# Reading an antibody interface on a bacterial DUF5615 family PIN-like protein

Target sequence: MKLLFDQNISPRLVRRLADIYADSIHIREIGLRDADDSVIWDYAKLHDFTIVSKDSDFQQRSLLYGSPPKFIWLRVGN

Starting antibody Fv: VH: QVQLVESGGGVVQPGRSLRLSCAASGFTFEDKNMHWVRQAPGKGLEWVAIIRFFAFIEYYADSVKGRFTISRDNSKNTLHLQMNSLRAEDTAIYYCAREGVKTSGPHVYYFLDVWGQGTTVTVSS VL: QSVLTQPPSVSEAPRQRVTISCSGSSSNIRNSGINWYQQFPGKAPKLLIYYNNKRPSGVSDRFSGSKSGTSASLAISGLQSEDEAYYYCAATKFPSLAPVFGGGTKLTVL

Folding the sequences together gives this model.
Amino acid sequence: MKLLFDQNISPRLVRRLADIYADSIHIREIGLRDADDSVIWDYAKLHDFTIVSKDSDFQQRSLLYGSPPKFIWLRVGN
Amino acid sequence: QVQLVESGGGVVQPGRSLRLSCAASGFTFEDKNMHWVRQAPGKGLEWVAIIRFFAFIEYYADSVKGRFTISRDNSKNTLHLQMNSLRAEDTAIYYCAREGVKTSGPHVYYFLDVWGQGTTVTVSS
Amino acid sequence: QSVLTQPPSVSEAPRQRVTISCSGSSSNIRNSGINWYQQFPGKAPKLLIYYNNKRPSGVSDRFSGSKSGTSASLAISGLQSEDEAYYYCAATKFPSLAPVFGGGTKLTVL
């Protein structure tokens, strides 16, 4: 499973998961930090990534458009 | 002016260690993925390692995995390559290279847009 | 071992056009932009073409690139003696972002 971490995912979490999901990447590392969610969605679909985000917008897209890409919604409190 | 300058090359015996450095200037080093690429005498280009800037995730070529360690110090704008258990086949010019990225819609283009002049490593008995 | 195949050498007369090929597997070429690097003897490589056909600032329009299926090409028109160099194609391996280089092509201007 390849993970694409959205902007709101910390470097500490990315590092912790790196040993499990070695092929995973953060959107800042691929030049998508300022991209619209639709661009990130299409990138993940094209490259077979599972999107990881705290943002409900990707959950709404997953319900509307289905997979691919798969989506993991992190619903953590602040 | 954007510049990368490698140092730390030399002549060493097999089994020994060497540490390469790359000094970066003229750009925001902490926002760039950085690579090492080597070229054996009379041979083509061979990618060695990458270190990513966001979480410092590292990838290595199979030929160096377990022996080489890439690292970065963003406070000093430096990239490093620790080379352990050196072998004759590690003899090469080692280049530091900066990753460039461009986007067009969902398409992302990656390339090595800035190269240093290299530092030479010779592993010989 | 390289998964991108280039001819070891090509040659052509001055002012003519030459093409350098780069072929590989569908997963390396079909789904990846192909970059081209120029290397003069004793010098560092320099980015010449990125993403099949795009030129960085400062690269002459005599250099052009194309990609079709599992093959990419670098074309050099109006050959000059200063174009004599090694030319490397490269793909990007996902998601590591590691470049995969071709074996290189020596261009000789006759």
């Amino acid at each position: 499973m390849k993970l694409l971490f959205d902007q709101n995912i910390s470097p500490r979490l990315v590092r912790r998961l790196a040993d499990i999901y070695a092929d995973s990447i953060h959107i800042r590392e691929i030049g998508l930090r300022d991209a619209d969610d639709s661009v990130i969605w299409d990138y993940a679909k094209l490259h077979d990534f599972t999107i990881v985000s705290k943002d409900s917008d990707f959950q709404q897209r997953s319900l509307l458009y289905g997979s691919p890409p798969k989506f993991i919604w992190l619903r953590v409190g602040n | 002016q954007v510049q990368l300058v490698e140092s730390g090359g030399g002549v060493v015996q097999p089994g020994r260690s060497l540490r390469l450095s790359c000094a970066a200037s003229g750009f925001t080093f902490e926002d760039k993925n950085m690579h090492w690429v080597r070229q054996a005498p009379g041979k083509g280009l061979e990618w060695v390692a990458i270190i990513r800037f966001f979480a410092f995730i590292e990838y290595y070529a199979d030929s160096v995995k377990g022996r080489f360690t890439i690292s970065r110090d963003n406070s000093k704008n430096t990239l490093h390559l620790q080379m352990n258990s050196l072998r004759a086949e590690d003899t090469a010019i080692y280049y530091c290279a900066r990753e460039g990225v461009k986007t067009s819609g969902p398409h992302v283009y990656y390339f090595l847009d800035v190269w240093g002049q290299g530092t030479t490593v010779t592993v010989s008995s | 071992q390289s998964v991108l195949t280039q001819p070891p050498s090509v040659s052509e007369a001055p002012r003519q056009r030459v093409t350098i090929s780069c072929s590989g597997s569908s997963s390396n070429i079909r789904n990846s932009g192909i970059n081209w690097y120029q290397q003069f003897p004793g010098k560092a490589p320099k980015l010449l073409i990125y993403y099949n056909n795009k030129r960085p600032s400062g690269v002459s329009d005599r250099f052009s690139g194309s990609k079709s299926g599992t093959s990419a090409s670098l074309a050099i028109s109006g050959l000059q003696s200063e174009d004599e160099a090694y030319y490397y194609c490269a793909a990007t391996k996902f998601p590591s972002l590691a470049p995969v280089f071709g074996g290189g092509t020596k261009l000789t201007v006759l």

Antibody residues carry H: or L: for the heavy or light chain, and target residues have no prefix. Numbering is sequential along each chain, with no antibody scheme applied.

The site centres on a strand, Asp23 to His26, and a helical stretch, Arg28 to Ile30, which leads into a loop at Gly31 and Leu32. One flanking helix presents Pro11, Val14 and Arg15 to CDR-H2. Another, bearing Val39, Asp42, Tyr43 and Leu46, faces CDR-H3, while CDR-L3 rests against the strand.

Every structure and verdict here comes from prediction, with no affinity measured. Each step applies script-chosen swaps to the running best.

## CDR-H2 and the neighbouring loops

Step 1 makes H:F54Y and L:F94L. H:Phe54 lies against Ser10, Pro11, His26, Arg28 and Glu29, with a hydrogen bond from its backbone to Glu29. L:Phe94, in CDR-L3, only grazes Tyr43.

The modelled interface improves, and both swaps are carried forward. H:Tyr54 keeps the old contacts, reaches Val14 and hydrogen-bonds to the Ile9 backbone, while L:Leu94 settles against His47 and Phe49. Tyrosine probably suits its site by adding a hydroxyl without giving up the ring, though either swap could account for the gain.

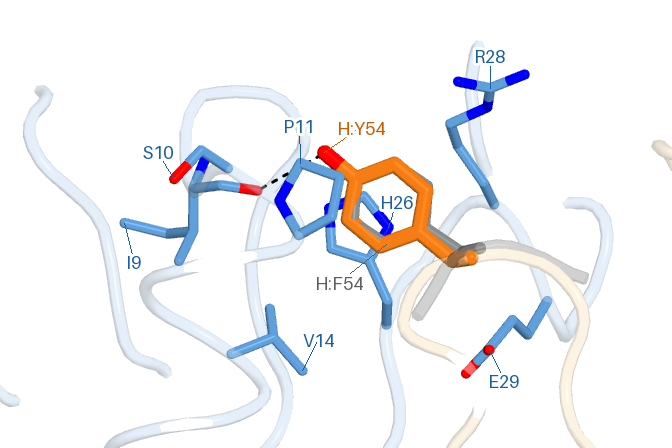
H:F54Y beside Ile9, Pro11, Val14 and His26, with the old side chain gray, the new one orange and target residues blue. Here and below, any dashes link polar atoms that lie close in one sampled model; some don't hold up in repeat predictions, and the text doesn't count them.

Step 2 combines H:F53L, H:Y54F and H:V108G. H:Phe53 leans on Arg28 and Glu29, H:Tyr54 bonds to Ile9, and H:Val108 of CDR-H3 sits among Ile30, Leu32 and Tyr43.

The variant ranks far worse and cannot be placed reliably on the target. Each swap trims a contacting side chain, so the cumulative loss is a plausible cause.

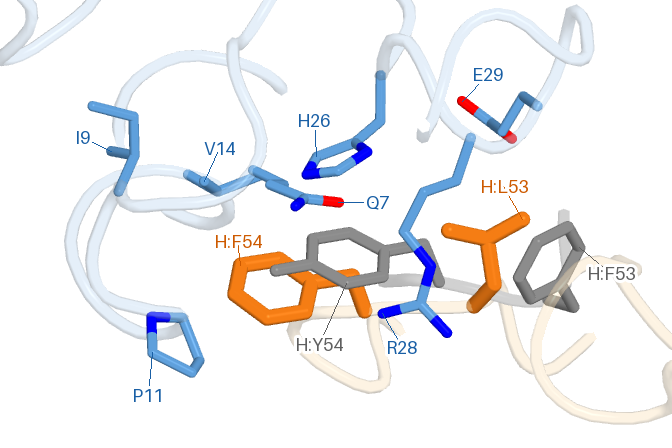
H:Y54F and H:F53L near Ile9, His26, Arg28 and Glu29.

Step 3 tries H:F53K, H:T103M and L:L97Y. The outgoing phenylalanine touches Arg28 and Glu29, H:Thr103 in CDR-H3 meets Gly31 and Leu32, and L:Leu97 rests on Ile25.

Computed binding goes down sharply, leaving no trustworthy arrangement to inspect. Lysine might be repelled by Arg28, or the larger methionine and tyrosine might crowd their neighbours.

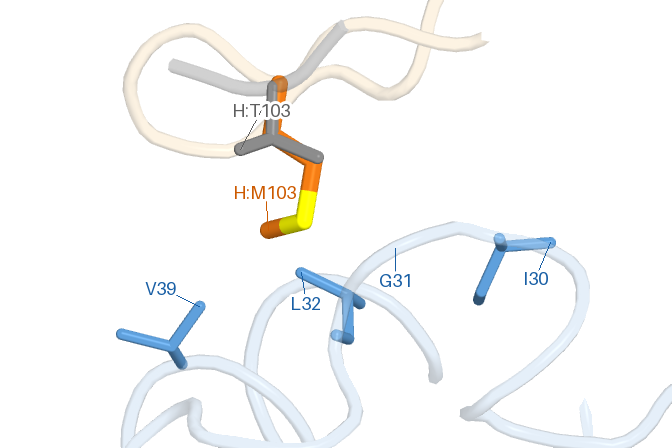
H:T103M, laid onto the earlier design's pose, beside Ile30, Gly31, Leu32 and Val39.

Step 4 brings H:N33Q, H:F53L and H:Y54D. H:Asn33, in CDR-H1, brushes Glu29 in the running best, while the two rings cover Arg28 and Glu29, and H:Tyr54 extends to Pro11 and His26.

This design ranks far worse, and its position on the target is uncertain. Aspartate seems a poor substitute for a broadly contacting ring, being short and costly to shield from water, but its effect is not isolated.

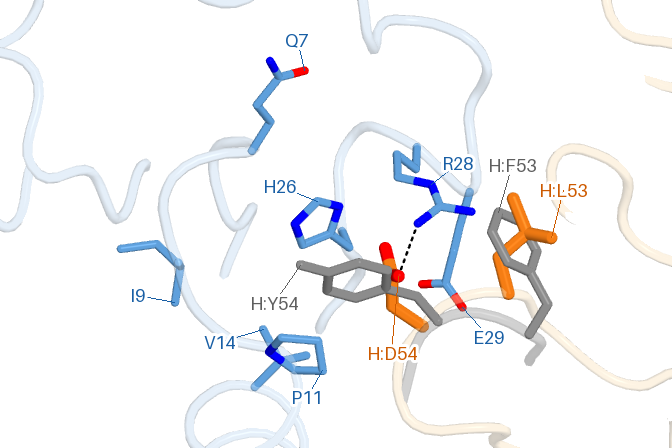
H:Y54D and H:F53L with Pro11, His26, Arg28 and Glu29.

## CDR-H2, CDR-H3 and the flanking helices

Step 5 pairs H:Y54F with H:P106G. The tyrosine bonds to the Ile9 backbone, and H:Pro106 lies against Asp42 and Tyr43.

The modelled interface deteriorates. H:Phe54 retains the ring contacts but loses the Ile9 bond, H:Gly106 merely skims Val39, and H:Thr103 leaves Leu32. Both the missing hydroxyl and a more flexible CDR-H3 with less surface to offer could contribute.

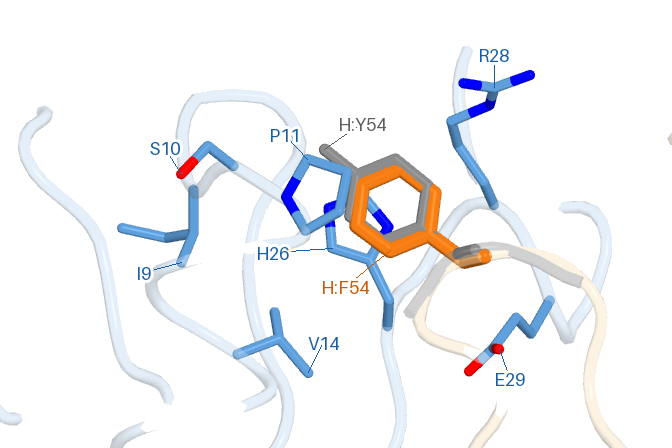
H:Y54F among Ile9, Ser10, Pro11, Val14 and His26.

Step 6 tests H:F53K with H:H107N. H:Phe53 covers Arg28 and Glu29, whereas H:His107 has only a glancing contact with Leu46.

Computed binding goes down steeply, and no dependable complex emerges. Because the histidine touches so little, suspicion falls on a positive charge placed near Arg28, although a role for H:His107 in shaping its loop cannot be excluded.

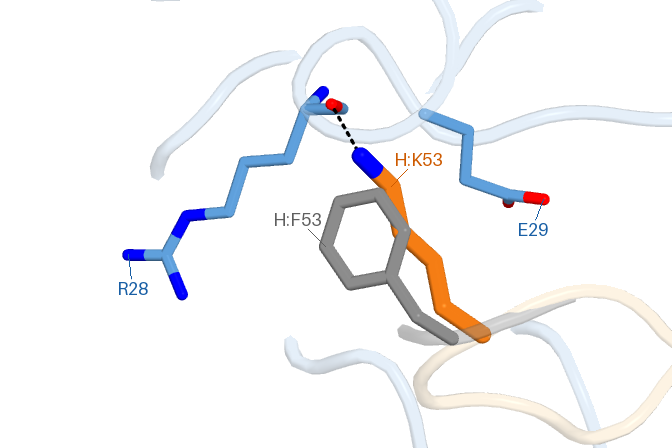
H:F53K next to Arg28 and Glu29.

Step 7 introduces H:F53H and H:V108W, replacing the ring on Arg28 and Glu29 and the valine nestled among Ile30, Leu32 and Tyr43.

The result ranks far worse, with contacts too uncertain to read. Tryptophan may overfill a space that glycine left empty in step 2. That would make valine a good fit, but both variants also change H:Phe53.

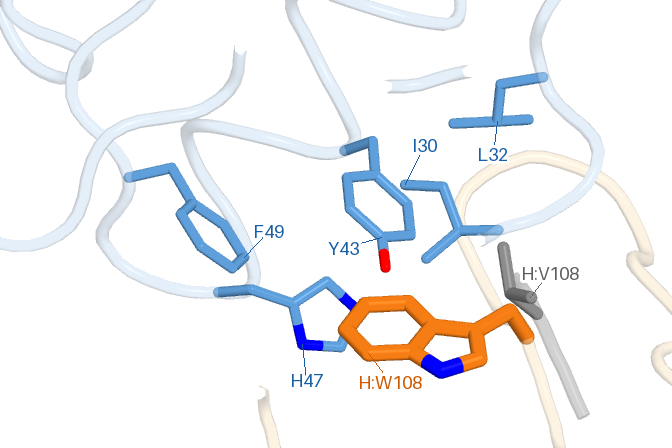
H:V108W with Ile30, Leu32, Tyr43, His47 and Phe49.

Step 8 makes H:Y54K and H:T103H. The tyrosine spans the surface between Pro11 and His26, and the threonine touches Gly31 and Leu32.

The modelled interface deteriorates severely, and the antibody finds no convincing placement. A flexible, charged lysine probably cannot replace a flat aromatic face, and histidine may also be too bulky beside the target loop.

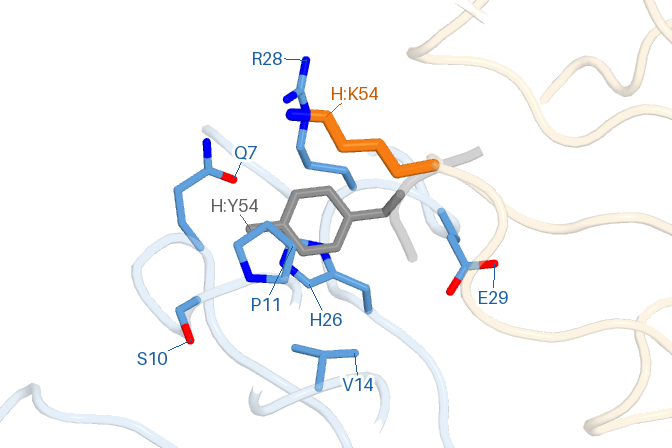
H:Y54K near Ser10, Pro11, Val14 and His26.

## The central strand and Glu29

Step 9 joins H:R52K to H:Y54I. H:Arg52, in CDR-H2, hydrogen-bonds to the Ser24 backbone, lies against Ile25 and forms a salt bridge with Glu29. H:Tyr54 supplies its ring contacts and the Ile9 bond.

The design ranks far worse and yields no reliable geometry. Lysine keeps the charge but lacks arginine's flat array of hydrogen-bond donors, while isoleucine offers neither ring nor hydroxyl. Either loss could matter.

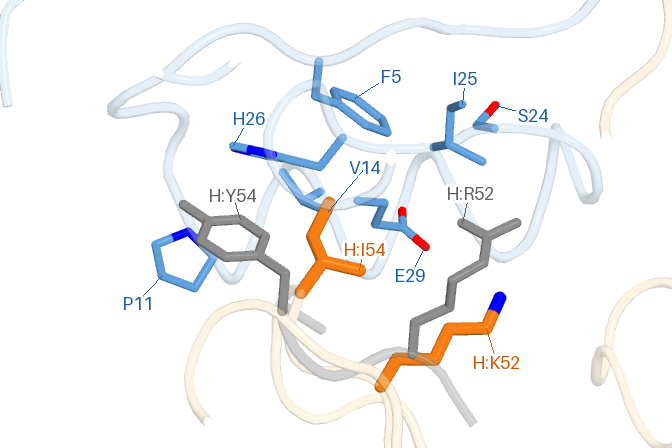
H:Y54I and H:R52K beside Pro11, Ser24, Ile25, His26 and Glu29.

Step 10 applies H:R52K, H:P106N and H:V108G. The arginine links Ser24 and Glu29, the proline meets Asp42 and Tyr43, and the valine touches Ile30, Leu32 and Tyr43.

Computed binding goes down by a wide margin, and the docking is unresolved. Disturbing the polar centre and the hydrophobic patch together may be more than the interface can absorb.

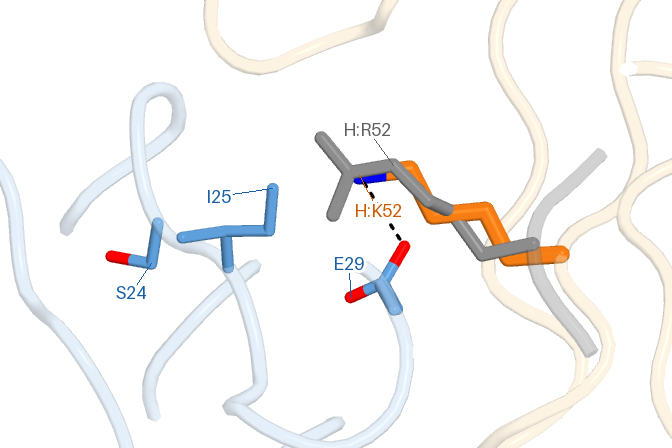
H:R52K with Ser24, Ile25 and Glu29.

Step 11 tries H:Y59F and H:V101S. H:Tyr59, in CDR-H2, hydrogen-bonds to the Ala22 backbone, and H:Val101, in CDR-H3, rests on Ile30.

The variant ranks worse, so the step 1 design remains the running best. H:Phe59 only brushes Ala22, and H:Ser101 scarcely reaches Gly31. H:Asn33 gains a bond to Glu29, but other contacts slip, including H:Pro106 on Tyr43. Losing the hydroxyl's bond and the valine's nonpolar contact probably outweighs the gains.

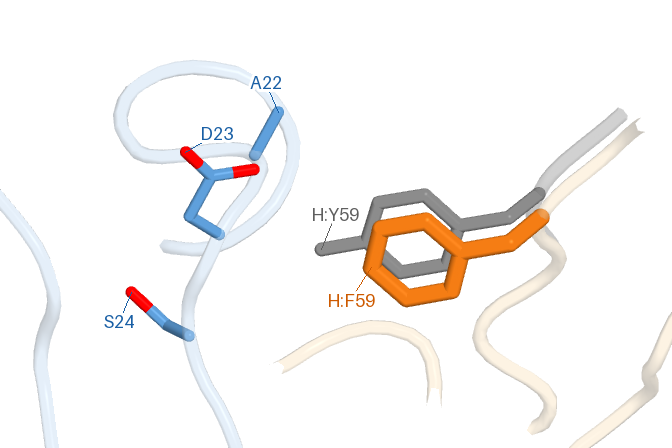
H:Y59F beside Ala22, Asp23 and Ser24.

## From Arg28 to the Tyr43 helix

Step 12 combines H:N33H and H:P106Y. The asparagine makes slight contact with Glu29, and the proline sits on Asp42 and Tyr43.

Computed binding goes up, making this the running best. H:His33 lies against Glu29 and hydrogen-bonds to its backbone. H:Tyr106 stretches across Val39, Asp42, Tyr43 and Leu46, although H:Thr103 loses Leu32. A large ring plausibly helps by covering successive helical turns, but both swaps add contacts and the credit cannot be divided.

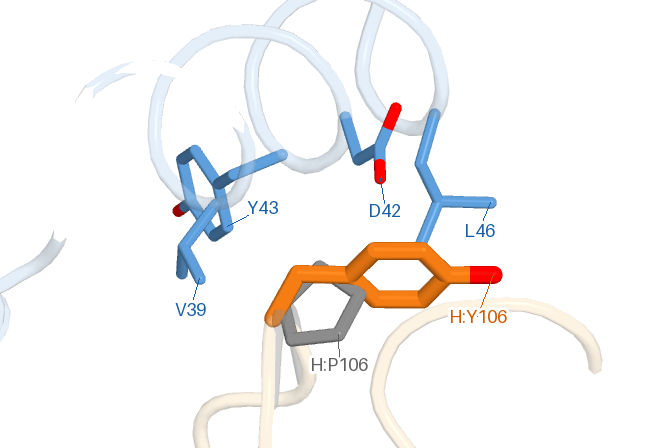
H:P106Y against Val39, Asp42, Tyr43 and Leu46.

Step 13 makes H:F53N and L:S96T. H:Phe53 still leans on Arg28 and Glu29, while L:Ser96, in CDR-L3, has no persistent target contact.

The modelled interface deteriorates. H:Asn53 hardly reaches those residues, L:Thr96 gains no partner, and H:Tyr54 loses its hold on Val14 and Glu29. Looser CDR-H2 packing is one possible cause, and an indirect effect of threonine on CDR-L3 is another.

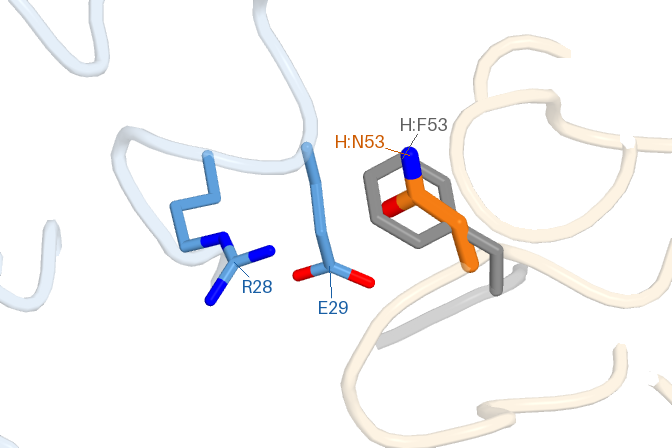
H:F53N next to Arg28 and Glu29.

Step 14 brings H:H33N, H:F53N and H:Y110L. H:His33 bonds to the Glu29 backbone, and H:Phe53 covers Arg28 and Glu29. H:Tyr110, in CDR-H3, touches Ile30 and hydrogen-bonds to Tyr43.

The design ranks better, and all three swaps pass into the running best. The restored H:Asn33 keeps the backbone bond, but H:Asn53 and H:Leu110 make only faint contacts. Elsewhere, H:Ile57 gains Val14, H:Val101 gains Gly31 and L:Leu97 gains Ile30. Meanwhile H:Arg52 loses Ile25, and H:Tyr54 loses Val14 and its bond to Glu29.

The antibody may have settled differently, but these contacts do not clearly explain the gain. H:F53N appears in both this step and step 13, so the accompanying swaps evidently matter.

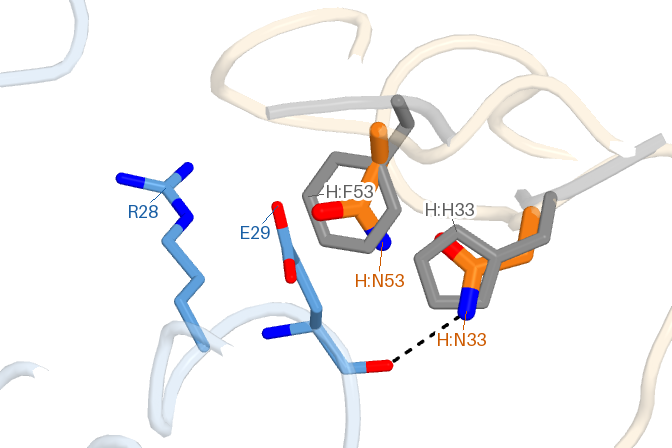
H:F53N and H:H33N with Arg28 and Glu29.

Step 15 pairs H:V101Y with L:S96T. The valine now rests on Gly31, and the serine has no lasting contact with the target.

Computed binding goes down, and neither swap is kept. H:Tyr101 still reaches only Gly31, L:Thr96 finds no partner, and H:Asn53 gains contact with Glu29. The contacts leave the decline unexplained. Both variants carrying L:S96T rank worse, but it is never tried alone.

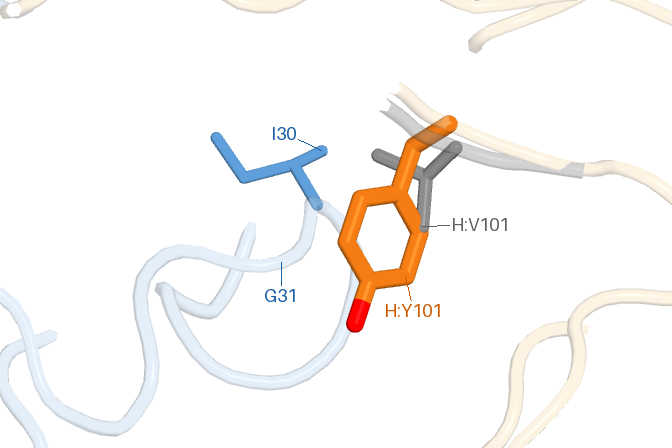
H:V101Y beside Ile30 and Gly31.

## The whole interface

The overall best is the step 14 design: VH: QVQLVESGGGVVQPGRSLRLSCAASGFTFEDKNMHWVRQAPGKGLEWVAIIRNYAFIEYYADSVKGRFTISRDNSKNTLHLQMNSLRAEDTAIYYCAREGVKTSGYHVYLFLDVWGQGTTVTVSS VL: QSVLTQPPSVSEAPRQRVTISCSGSSSNIRNSGINWYQQFPGKAPKLLIYYNNKRPSGVSDRFSGSKSGTSASLAISGLQSEDEAYYYCAATKLPSLAPVFGGGTKLTVL

It differs from the start by H:F53N, H:F54Y, H:P106Y, H:Y110L and L:F94L. It ranks far better than the starting antibody, and its interface is predicted with moderate confidence.

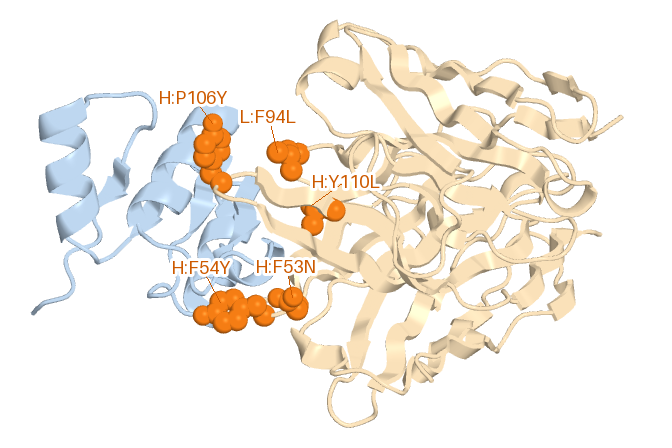
The final complex, with the target pale blue, the antibody pale orange and side chains that differ from the start as orange spheres.

The predictions favor an aromatic residue on each flank: H:Tyr54 lying on Pro11 and His26 while bonding to the Ile9 backbone, and H:Tyr106 along the helix from Val39 to Leu46. They also favor well-placed polar groups. H:Arg52 engages Ser24 and Glu29, H:Asn33 the Glu29 backbone, and H:Tyr59 Ala22 and Asp23. H:Asp31, never varied, forms a salt bridge with Arg28.

Compact nonpolar side chains appear to suit the rest: H:Val108 among Ile30, Leu32 and Tyr43, H:Val101 on Gly31, L:Leu97 on Ile30, L:Leu94 on His47, and L:Pro95 against Ile25 and Phe49.

The predictions disfavor designs that replace H:Tyr54, exchange H:Arg52 for lysine, strip the hydroxyl from H:Tyr59, put glycine at H:106 or greatly resize H:Val108. At H:53 they accept phenylalanine or, in some combinations, asparagine, whereas every variant with lysine, leucine or histidine there ranks far worse. Since the swaps always come in groups, each of these preferences is an inference from combinations.